The target was a replication initiation factor domain-containing protein from Enterobacteriaceae.

Target sequence: MTRVDSAHDVDKPGAWDELLGICLDVKREFRLKGDKRGDWDDFPEDGRTLYLGAPSSPIKARLYEKGKQPEYRQAGKPDWTRLELQISPQK

Starting antibody Fv, numbered sequentially along each chain: VH: EVKLEESGGGLVQPGGSMKLSCVASGITFSKYPMSWVRQSPEKGLEWVAEIGSKSRNYATHYAASVKGRFTISRDDSKSSVYLQMNNLRPEDTGIYYCTTYRYGGGPFDYWGQGTSLTVSS VL: DIVLTQSPASLAVSLGQRATISCRASESDDDYGFPDMNWFQQRPGQPPKLLIYAANLRASGVPARFSGSGSGTDFSLNIHPMEEDDTAMYFCQQDYGYTSTFGGGTKLEIK

Here is the predicted structure of the unmutated complex.
């Protein structure tokens, strides 16, 4: 299998929660390491980011609230969420 | 209105066998991993086994204390998960819960009310 | 397997005050900010219910007065303000790799 990179954008209320749920299910099923970045407390002002997969992992992902990043806040899409996937063949 | 209902517990002698069942309703069963967790006053909560969803090809995992003696299985057409327990020991005594959770669709866990197993001579 | 040590075994807290329950893991399951550490509440006569996952994230429907913190080997559950309905057993759980273990539990009650 060739390495596959993909990106998925969802811009609707609840997008983060929906995609986060999918990512956490994948994390558990594939036993991936994770890394939470950004403000994950009750009232996040800046966007949240989840990284899945160690550098050597066949599955790597980045999920983030793109509409809340400083570069993209002016778009007026606070629910805009992006999932980036990288799937690599194992030796 | 998700409901998990365990059955099959009871009294059994050491070395005996028992099969527990759990029937689910209110979920798309084939998309959910299923687990058994047991509870006793002496050991508290103890994860026993899990079986993955259809998309994970029903992969199974067991706690070291039960591996080789217990077998988890499922039948998606009956929305049911099972735990075959062989060579039972007194330390297997407890309340056995069928449980599941998914993060997709909102982080939430579901538990049955439990079925009691007593292993005693 | 990772051994989880909860403390205290029993805790009494006045209404409106803060309850803090500790869970220490025998080894770390994560080098960076995603601990596979969960907290469960079990009220008398009921099955357990997930409160906190990934150390500090609330499960669906869990009130904001429940919060989790910690990383590495030291984790805590905080309840503030304490309410009558919070009388229960509380368990931490690690869910890393192919095994899962629970802490021994903490009984929390109104003082």
């Amino acid at each position: 299998m060739t390495r596959v990179d993909s990106a998925h954008d969802v811009d609707k209320p609840g997008a983060w929660d929906e995609l986060l749920g999918i990512c956490l299910d994948v994390k558990r099923e594939f036993r991936l390491k994770g890394d939470k970045r950004g403000d994950w407390d009750d009232f996040p002002e800046d966007g949240r980011t989840l990284y899945l997969g160690a550098p050597s992992s066949p599955i790597k992902a980045r999920l983030y609230e793109k509409g809340k990043q400083p570069e993209y806040r002016q778009a007026g899409k606070p629910d805009w969420t992006r999932l980036e996937l990288q799937i690599s063949p194992q030796k | 209105e998700v409901k998990l209902e365990e059955s099959g517990g009871g009294l059994v002698q050491p070395g005996g066998s028992m099969k527990l069942s759990c029937v689910a309703s209110g979920i798309t069963f084939s998309k959910y991993p299923m687990s058994w967790v047991r509870q006793s006053p002496e050991k508290g909560l103890e994860w026993v086994a899990e079986i993955g969803s259809k998309s994970r090809n029903y992969a199974t995992h067991y706690a070291a204390s039960v591996k080789g003696r217990f077998t988890i299985s499922r039948d998606d057409s009956k929305s049911s998960v099972y735990l075959q327990m062989n060579n039972l020991r007194p330390e297997d005594t407890g309340i056995y819960y069928c449980t599941t959770y998914r993060y997709g669709g909102g982080p939430f866990d579901y538990w049955g009310q439990g079925t009691s197993l007593t292993v005693s001579s | 397997d990772i051994v989880l040590t909860q403390s205290p075994a029993s805790l009494a807290v006045s209404l409106g005050q803060r309850a803090t329950i500790s869970c220490r893991a025998s080894e770390s399951d994560d080098d960076y900010g995603f601990p596979d550490m969960n907290w469960f509440q079990q009220r008398p006569g009921q099955p357990p219910k997930l409160l906190i996952y990934a150390a500090n994230l609330r499960a669906s429907g869990v009130p904001a007065r429940f919060s989790g913190s910690g990383s590495g080997t030291d984790f805590s559950l905080n309840i503030h303000p304490m309410e009558e309905d919070d009388t229960a057993m509380y368990f931490c759980q690690q869910d890393y790799g192919y095994t899962s273990t629970f802490g021994g539990g903490t009984k929390l009650e109104i003082k």

All structures and binding changes came from a computational model that scored predicted interfaces, and none was measured.

The first mutant, heavy-chain E50R with Y101L, was predicted to leave binding about unchanged, so the starting Fv remained the working design. Heavy-chain E50 had formed a salt bridge with target R31, and heavy-chain Y101 had rested against target R28. Neither replacement made a steady contact. The antibody shifted, however, and new packing of heavy-chain R102 and P107 against the target helix may have offset the losses.

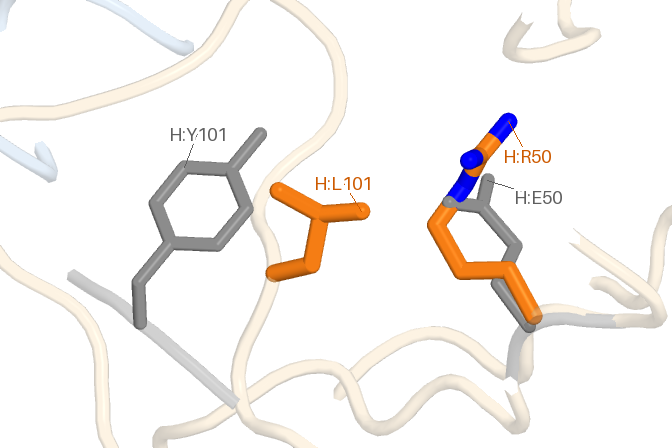
Heavy-chain E50R and Y101L are shown with the old binder laid onto the new pose, old side chains gray and new ones orange, with no target residue (otherwise blue) close enough to draw. Dashes in these pictures mark polar contacts in a single prediction; some don't hold up in repeat predictions, and the text doesn't count them.

Combining heavy-chain Y103R with light-chain D30S and Y98K was predicted to impair binding. Heavy-chain Y103 had lain against target G21, L24 and D25, and light-chain Y98 against target R31, while light-chain D30 had no steady partner. Exchanging two aromatic rings for flexible cations may have cost packing, but the mutant could not be placed reliably.

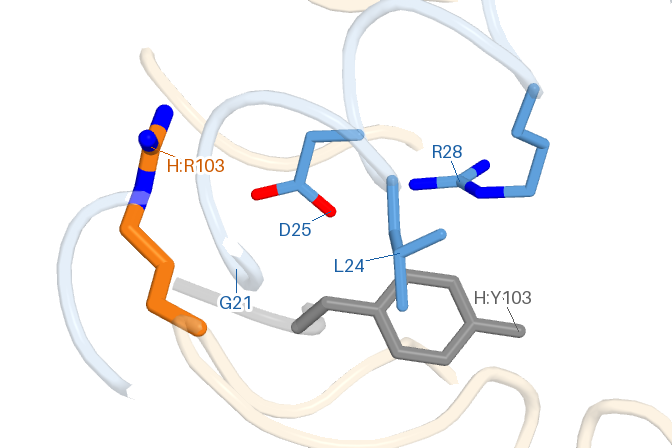
Heavy-chain Y103R is laid onto the earlier pose beside target G21, L24, D25 and R28.

Heavy-chain E50N with light-chain Y98N was inferior by the score. Both original residues had engaged target R31, one through charge and the other through packing. Asparagine offers neither a negative charge nor a broad ring, a plausible explanation, although the new binding geometry was uncertain.

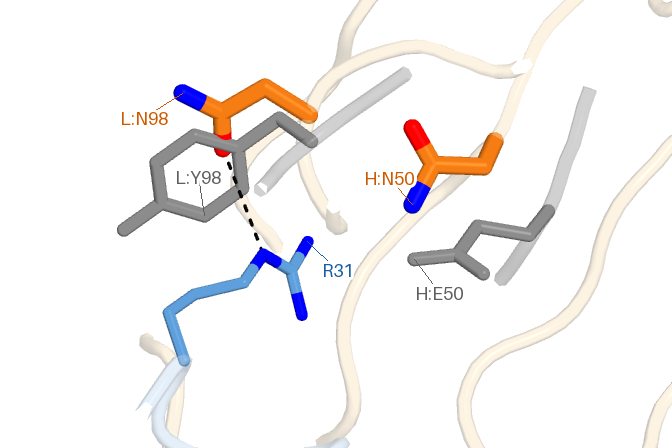
Light-chain Y98N and heavy-chain E50N are shown with target R31.

Heavy-chain S55M with light-chain G97N was predicted to improve binding and became the working design. In CDR-H2, the serine had made no steady contact, whereas the longer, nonpolar methionine reached target V26, E29 and F30. Light-chain N97 kept glycine's backbone hydrogen bond to target R31, and light-chain D31 gained packing against target G34. The methionine's contacts suggested a reason for the gain, but neither substitution was tested alone.

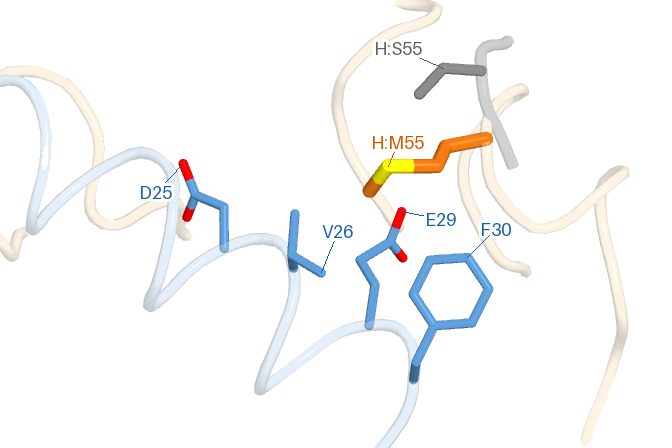
Heavy-chain S55M is shown with target D25, V26, E29 and F30.

Adding heavy-chain R56K and Y101H gave a mutant far inferior by the score. The lysine still lay against target E29 and F30 but lacked arginine's hydrogen bond to the E29 backbone. The histidine only grazed target D25 and R28, where tyrosine had packed against R28 and hydrogen-bonded to it. Heavy-chain Y103 and G104 also lost contacts with target D25, suggesting that CDR-H3 had loosened.

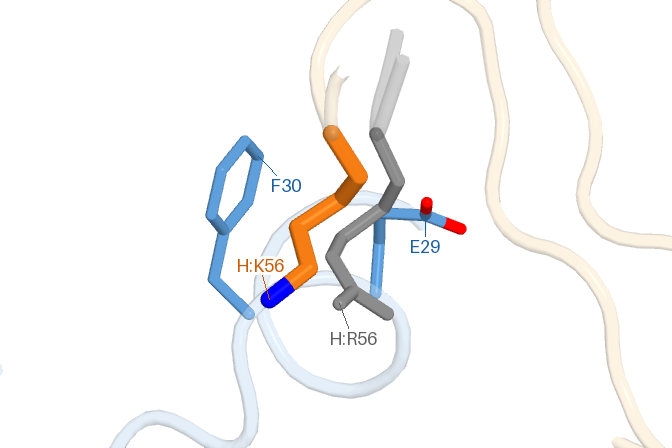
Heavy-chain R56K is shown with target E29 and F30.

Heavy-chain G52E together with light-chain D31L and Y98W was predicted to impair binding severely. No dependable pose emerged, leaving only the old contacts as clues. The glutamate may have brought like charge near target E29, which glycine had brushed. The light-chain substitutions removed side chains that had hydrogen-bonded to the target backbone at G34 and F30, respectively.

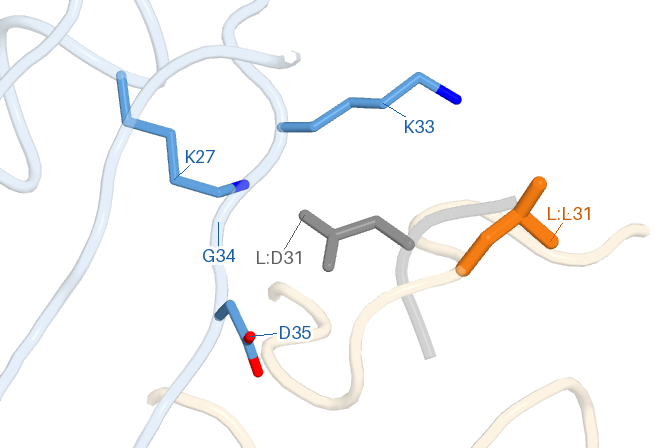
Light-chain D31L is shown with target K27, K33, G34 and D35.

Heavy-chain R56K and Y101H, now combined with the light-chain reversion N97G, were superior by the score, and this mutant became the working design. In a shifted pose, heavy-chain K56 formed salt bridges with target D25 and E29, while heavy-chain H101 packed against target R28 and hydrogen-bonded to it. Light-chain G97 only skimmed target R28 and R31, without its former backbone hydrogen bond. Heavy-chain E50 lost its salt bridge to target R31, but new ones joined heavy-chain K31 to target E18 and light-chain D31 to target K27.

This mutant differed from the fifth only at light-chain position 97, so glycine there determined how the heavy-chain pair fared. It probably allowed the rearrangement through its small size or flexibility, since it contributed little contact itself.

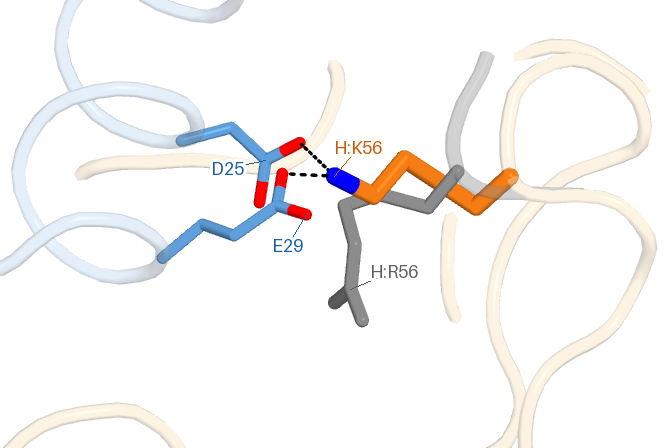
Heavy-chain R56K is shown with target D25 and E29, with the old binder laid onto the new pose.

Heavy-chain Y103R with light-chain D30Y was predicted to impair binding greatly. Heavy-chain Y103 had covered target D17, E18 and G21, and arginine made only glancing contact despite the nearby acids. The new light-chain tyrosine leaned on target R31, replacing a backbone hydrogen bond to target K33. The salt bridge from heavy-chain K31 to target E18 also disappeared. Complementary charge seemed a poor substitute for a ring seated on the helix.

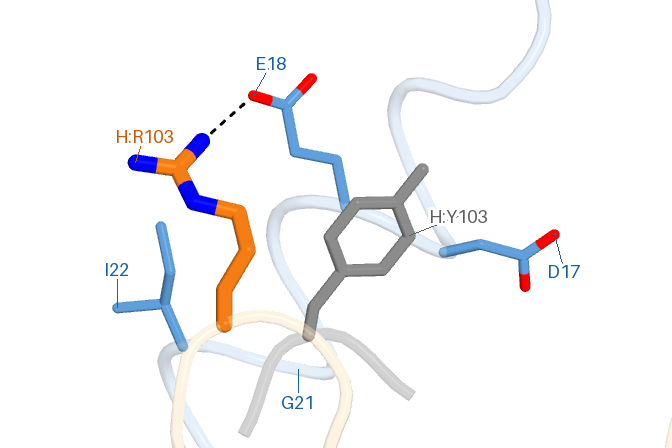
Heavy-chain Y103R is shown with target D17, E18, G21 and I22.

The CDR-L1 mutant carrying light-chain D31N and G33W was far inferior by the score. Asparagine hydrogen-bonded to the target backbone at L32 and G34 but, being neutral, lost aspartate's salt bridge to target K27. Tryptophan kept the backbone bond to target K36 and added packing against target D35. Meanwhile, light-chain F34 and heavy-chain G105 lost backbone bonds to the target, so the added surface apparently failed to repay the lost polar contacts.

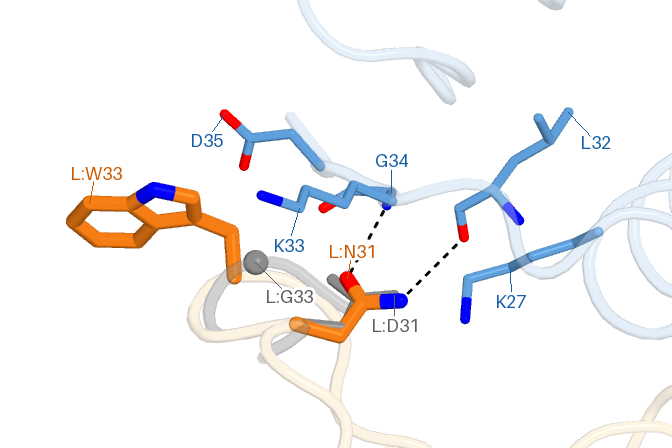
Light-chain D31N and G33W are shown with target K27, L32, K33, G34 and D35.

Heavy-chain Y103F and G106S with light-chain D36Y were predicted to impair binding sharply. The substitutions removed a hydroxyl from the ring on the target helix, enlarged a glycine beside target L24 and eliminated an acid paired with target K27. Any of these could have mattered, and the modelled complex was too uncertain to distinguish them.

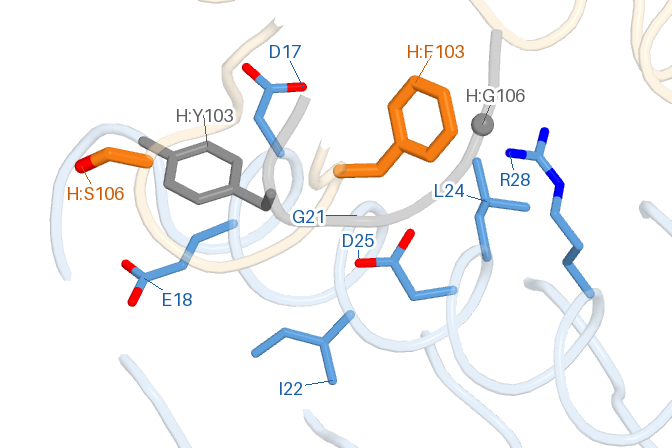
Heavy-chain Y103F and G106S are shown with target D17, E18, G21, I22, L24, D25 and R28.

Light-chain G33R with F34M was far inferior by the score. Arginine formed a salt bridge with target D35 but also approached the positively charged target R37. Methionine retained some of phenylalanine's packing, yet lost target L24 and W40 and the backbone bonds to target K27 and G34. The pose shifted, and heavy-chain K31 and K56 lost their salt bridges, which probably outweighed the new ion pair.

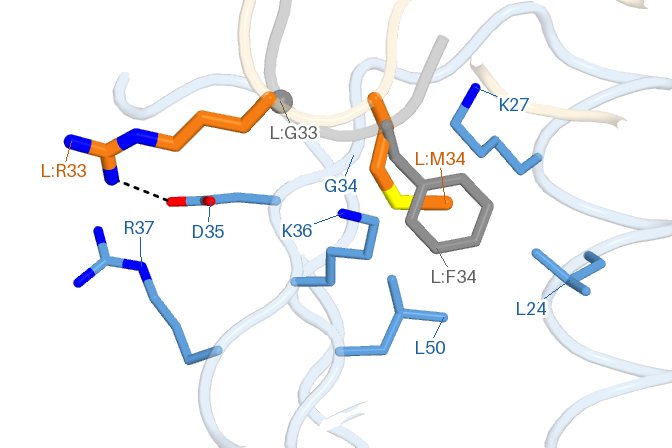
Light-chain F34M and G33R are shown with target L24, K27, G34, D35, K36, R37 and L50.

A mutant with heavy-chain H101F and light-chain G33W and D36E was predicted to impair binding greatly. Phenylalanine, whose side chain lacks histidine's hydrogen-bonding nitrogens, lost hold of target R28. Tryptophan met target D35 without glycine's backbone bond to target K36. Glutamate scarcely contacted target K27 despite keeping aspartate's charge, suggesting that length mattered too. As the antibody moved, heavy-chain R102 gained a salt bridge to target D25, but those of heavy-chain K31 and K56 broke.

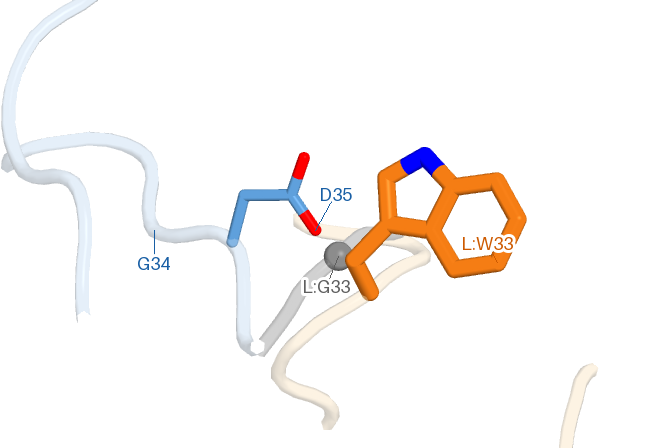
Light-chain G33W is shown with target G34 and D35.

Pairing heavy-chain G104F with light-chain Y96L proved far inferior by the score. Phenylalanine found packing against target E18 and I22, while the backbone bond at that position moved from target R28 to D25. Leucine lost tyrosine's hydrogen bond and close packing with target R31. Again, a bulky addition gained local contact while heavy-chain K31 and K56 lost their salt bridges.

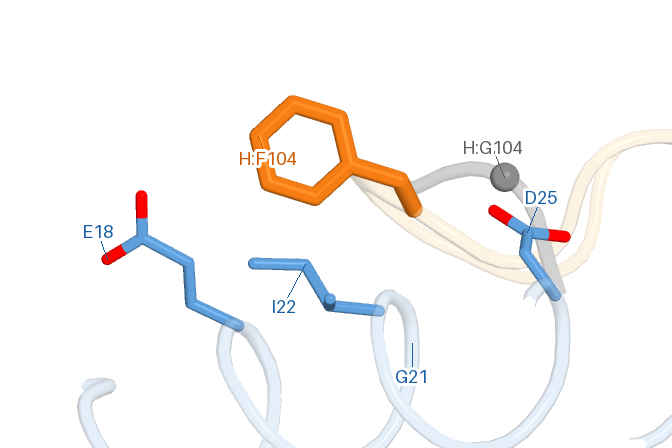
Heavy-chain G104F is shown with target E18, G21, I22 and D25.

Heavy-chain G104D with light-chain L57N and Y96Q was predicted to impair binding severely. The glycine backbone had bonded to target R28, the leucine had nestled against target K36 and W40, and the tyrosine had held target R31. Polar replacements may have sacrificed that fit, though no trustworthy pose was available to confirm it.

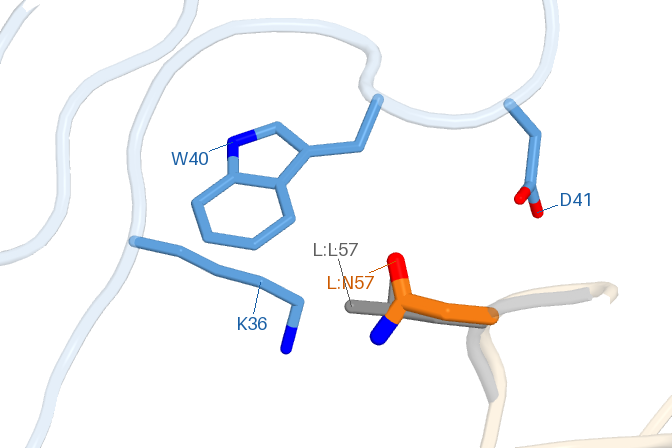
Light-chain L57N is laid onto the earlier pose beside target K36, W40 and D41.

Light-chain R58I, Y96F and Y98R together were far inferior by the score. Light-chain R58 had contacted target D41 and formed a salt bridge with target D42, which isoleucine could not reproduce. The two tyrosines had hydrogen-bonded to target R31 and D25, respectively, and the second had also packed against target R28 and E29. Losing these polar contacts was a likely cost, but the mutant's placement remained unresolved.

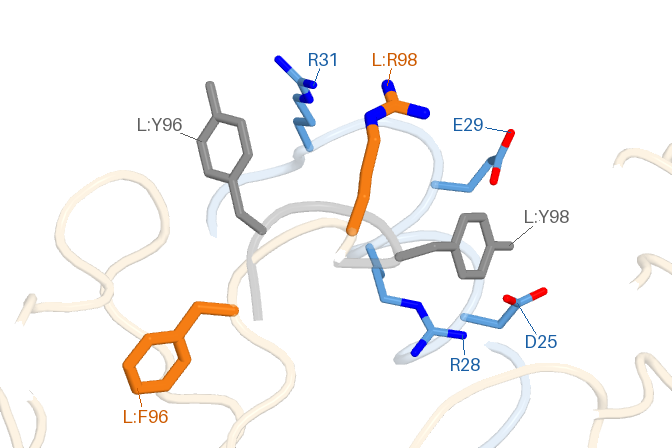
Light-chain Y98R and Y96F are shown with target D25, R28, E29 and R31.

The best design overall was the seventh mutant, which carried heavy-chain S55M, R56K and Y101H, with light-chain G97 restored. It was far superior to the start by the score, and its interface was predicted with confidence.

Final sequence: VH: EVKLEESGGGLVQPGGSMKLSCVASGITFSKYPMSWVRQSPEKGLEWVAEIGSKMKNYATHYAASVKGRFTISRDDSKSSVYLQMNNLRPEDTGIYYCTTHRYGGGPFDYWGQGTSLTVSS VL: DIVLTQSPASLAVSLGQRATISCRASESDDDYGFPDMNWFQQRPGQPPKLLIYAANLRASGVPARFSGSGSGTDFSLNIHPMEEDDTAMYFCQQDYGYTSTFGGGTKLEIK

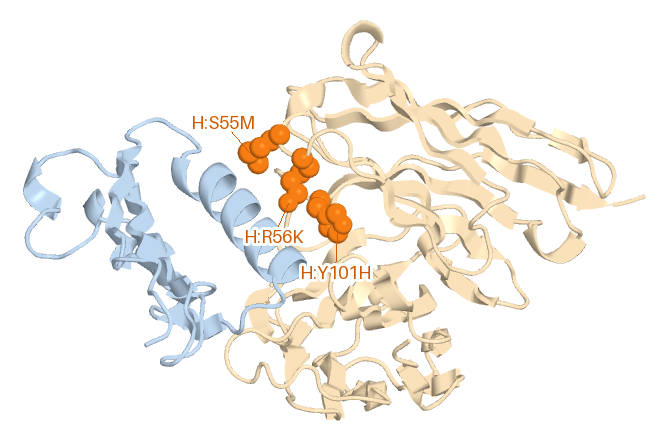
The final complex is shown with the target pale blue, the binder pale orange and side chains that differ from the start as orange spheres.

The predictions favored a binder that matched both the acids and the bases of the target helix. Heavy-chain lysines at 31 and 56 met target E18, D25 and E29, heavy-chain E50 and H101 held target R28, and light-chain aspartates at 31 and 36 paired with target K27. Beyond the helix, light-chain R58 met target D42. Packing favored tyrosines at heavy-chain 103 and light-chain 96 and 98, leucine at light-chain 57, and phenylalanine at light-chain 34 against target L24, W40 and L50. Heavy-chain M55 was retained, although it was not among the final pose's main contacts.

The predictions also favored keeping glycine at heavy-chain 104 and light-chain 33 and, alongside heavy-chain K56 and H101, at light-chain 97. Because substitutions came in groups, most single-position preferences remained inferences. The combinations to avoid were those that enlarged these glycines, replaced the final design's aromatic contacts or bought local packing at the expense of its salt bridges.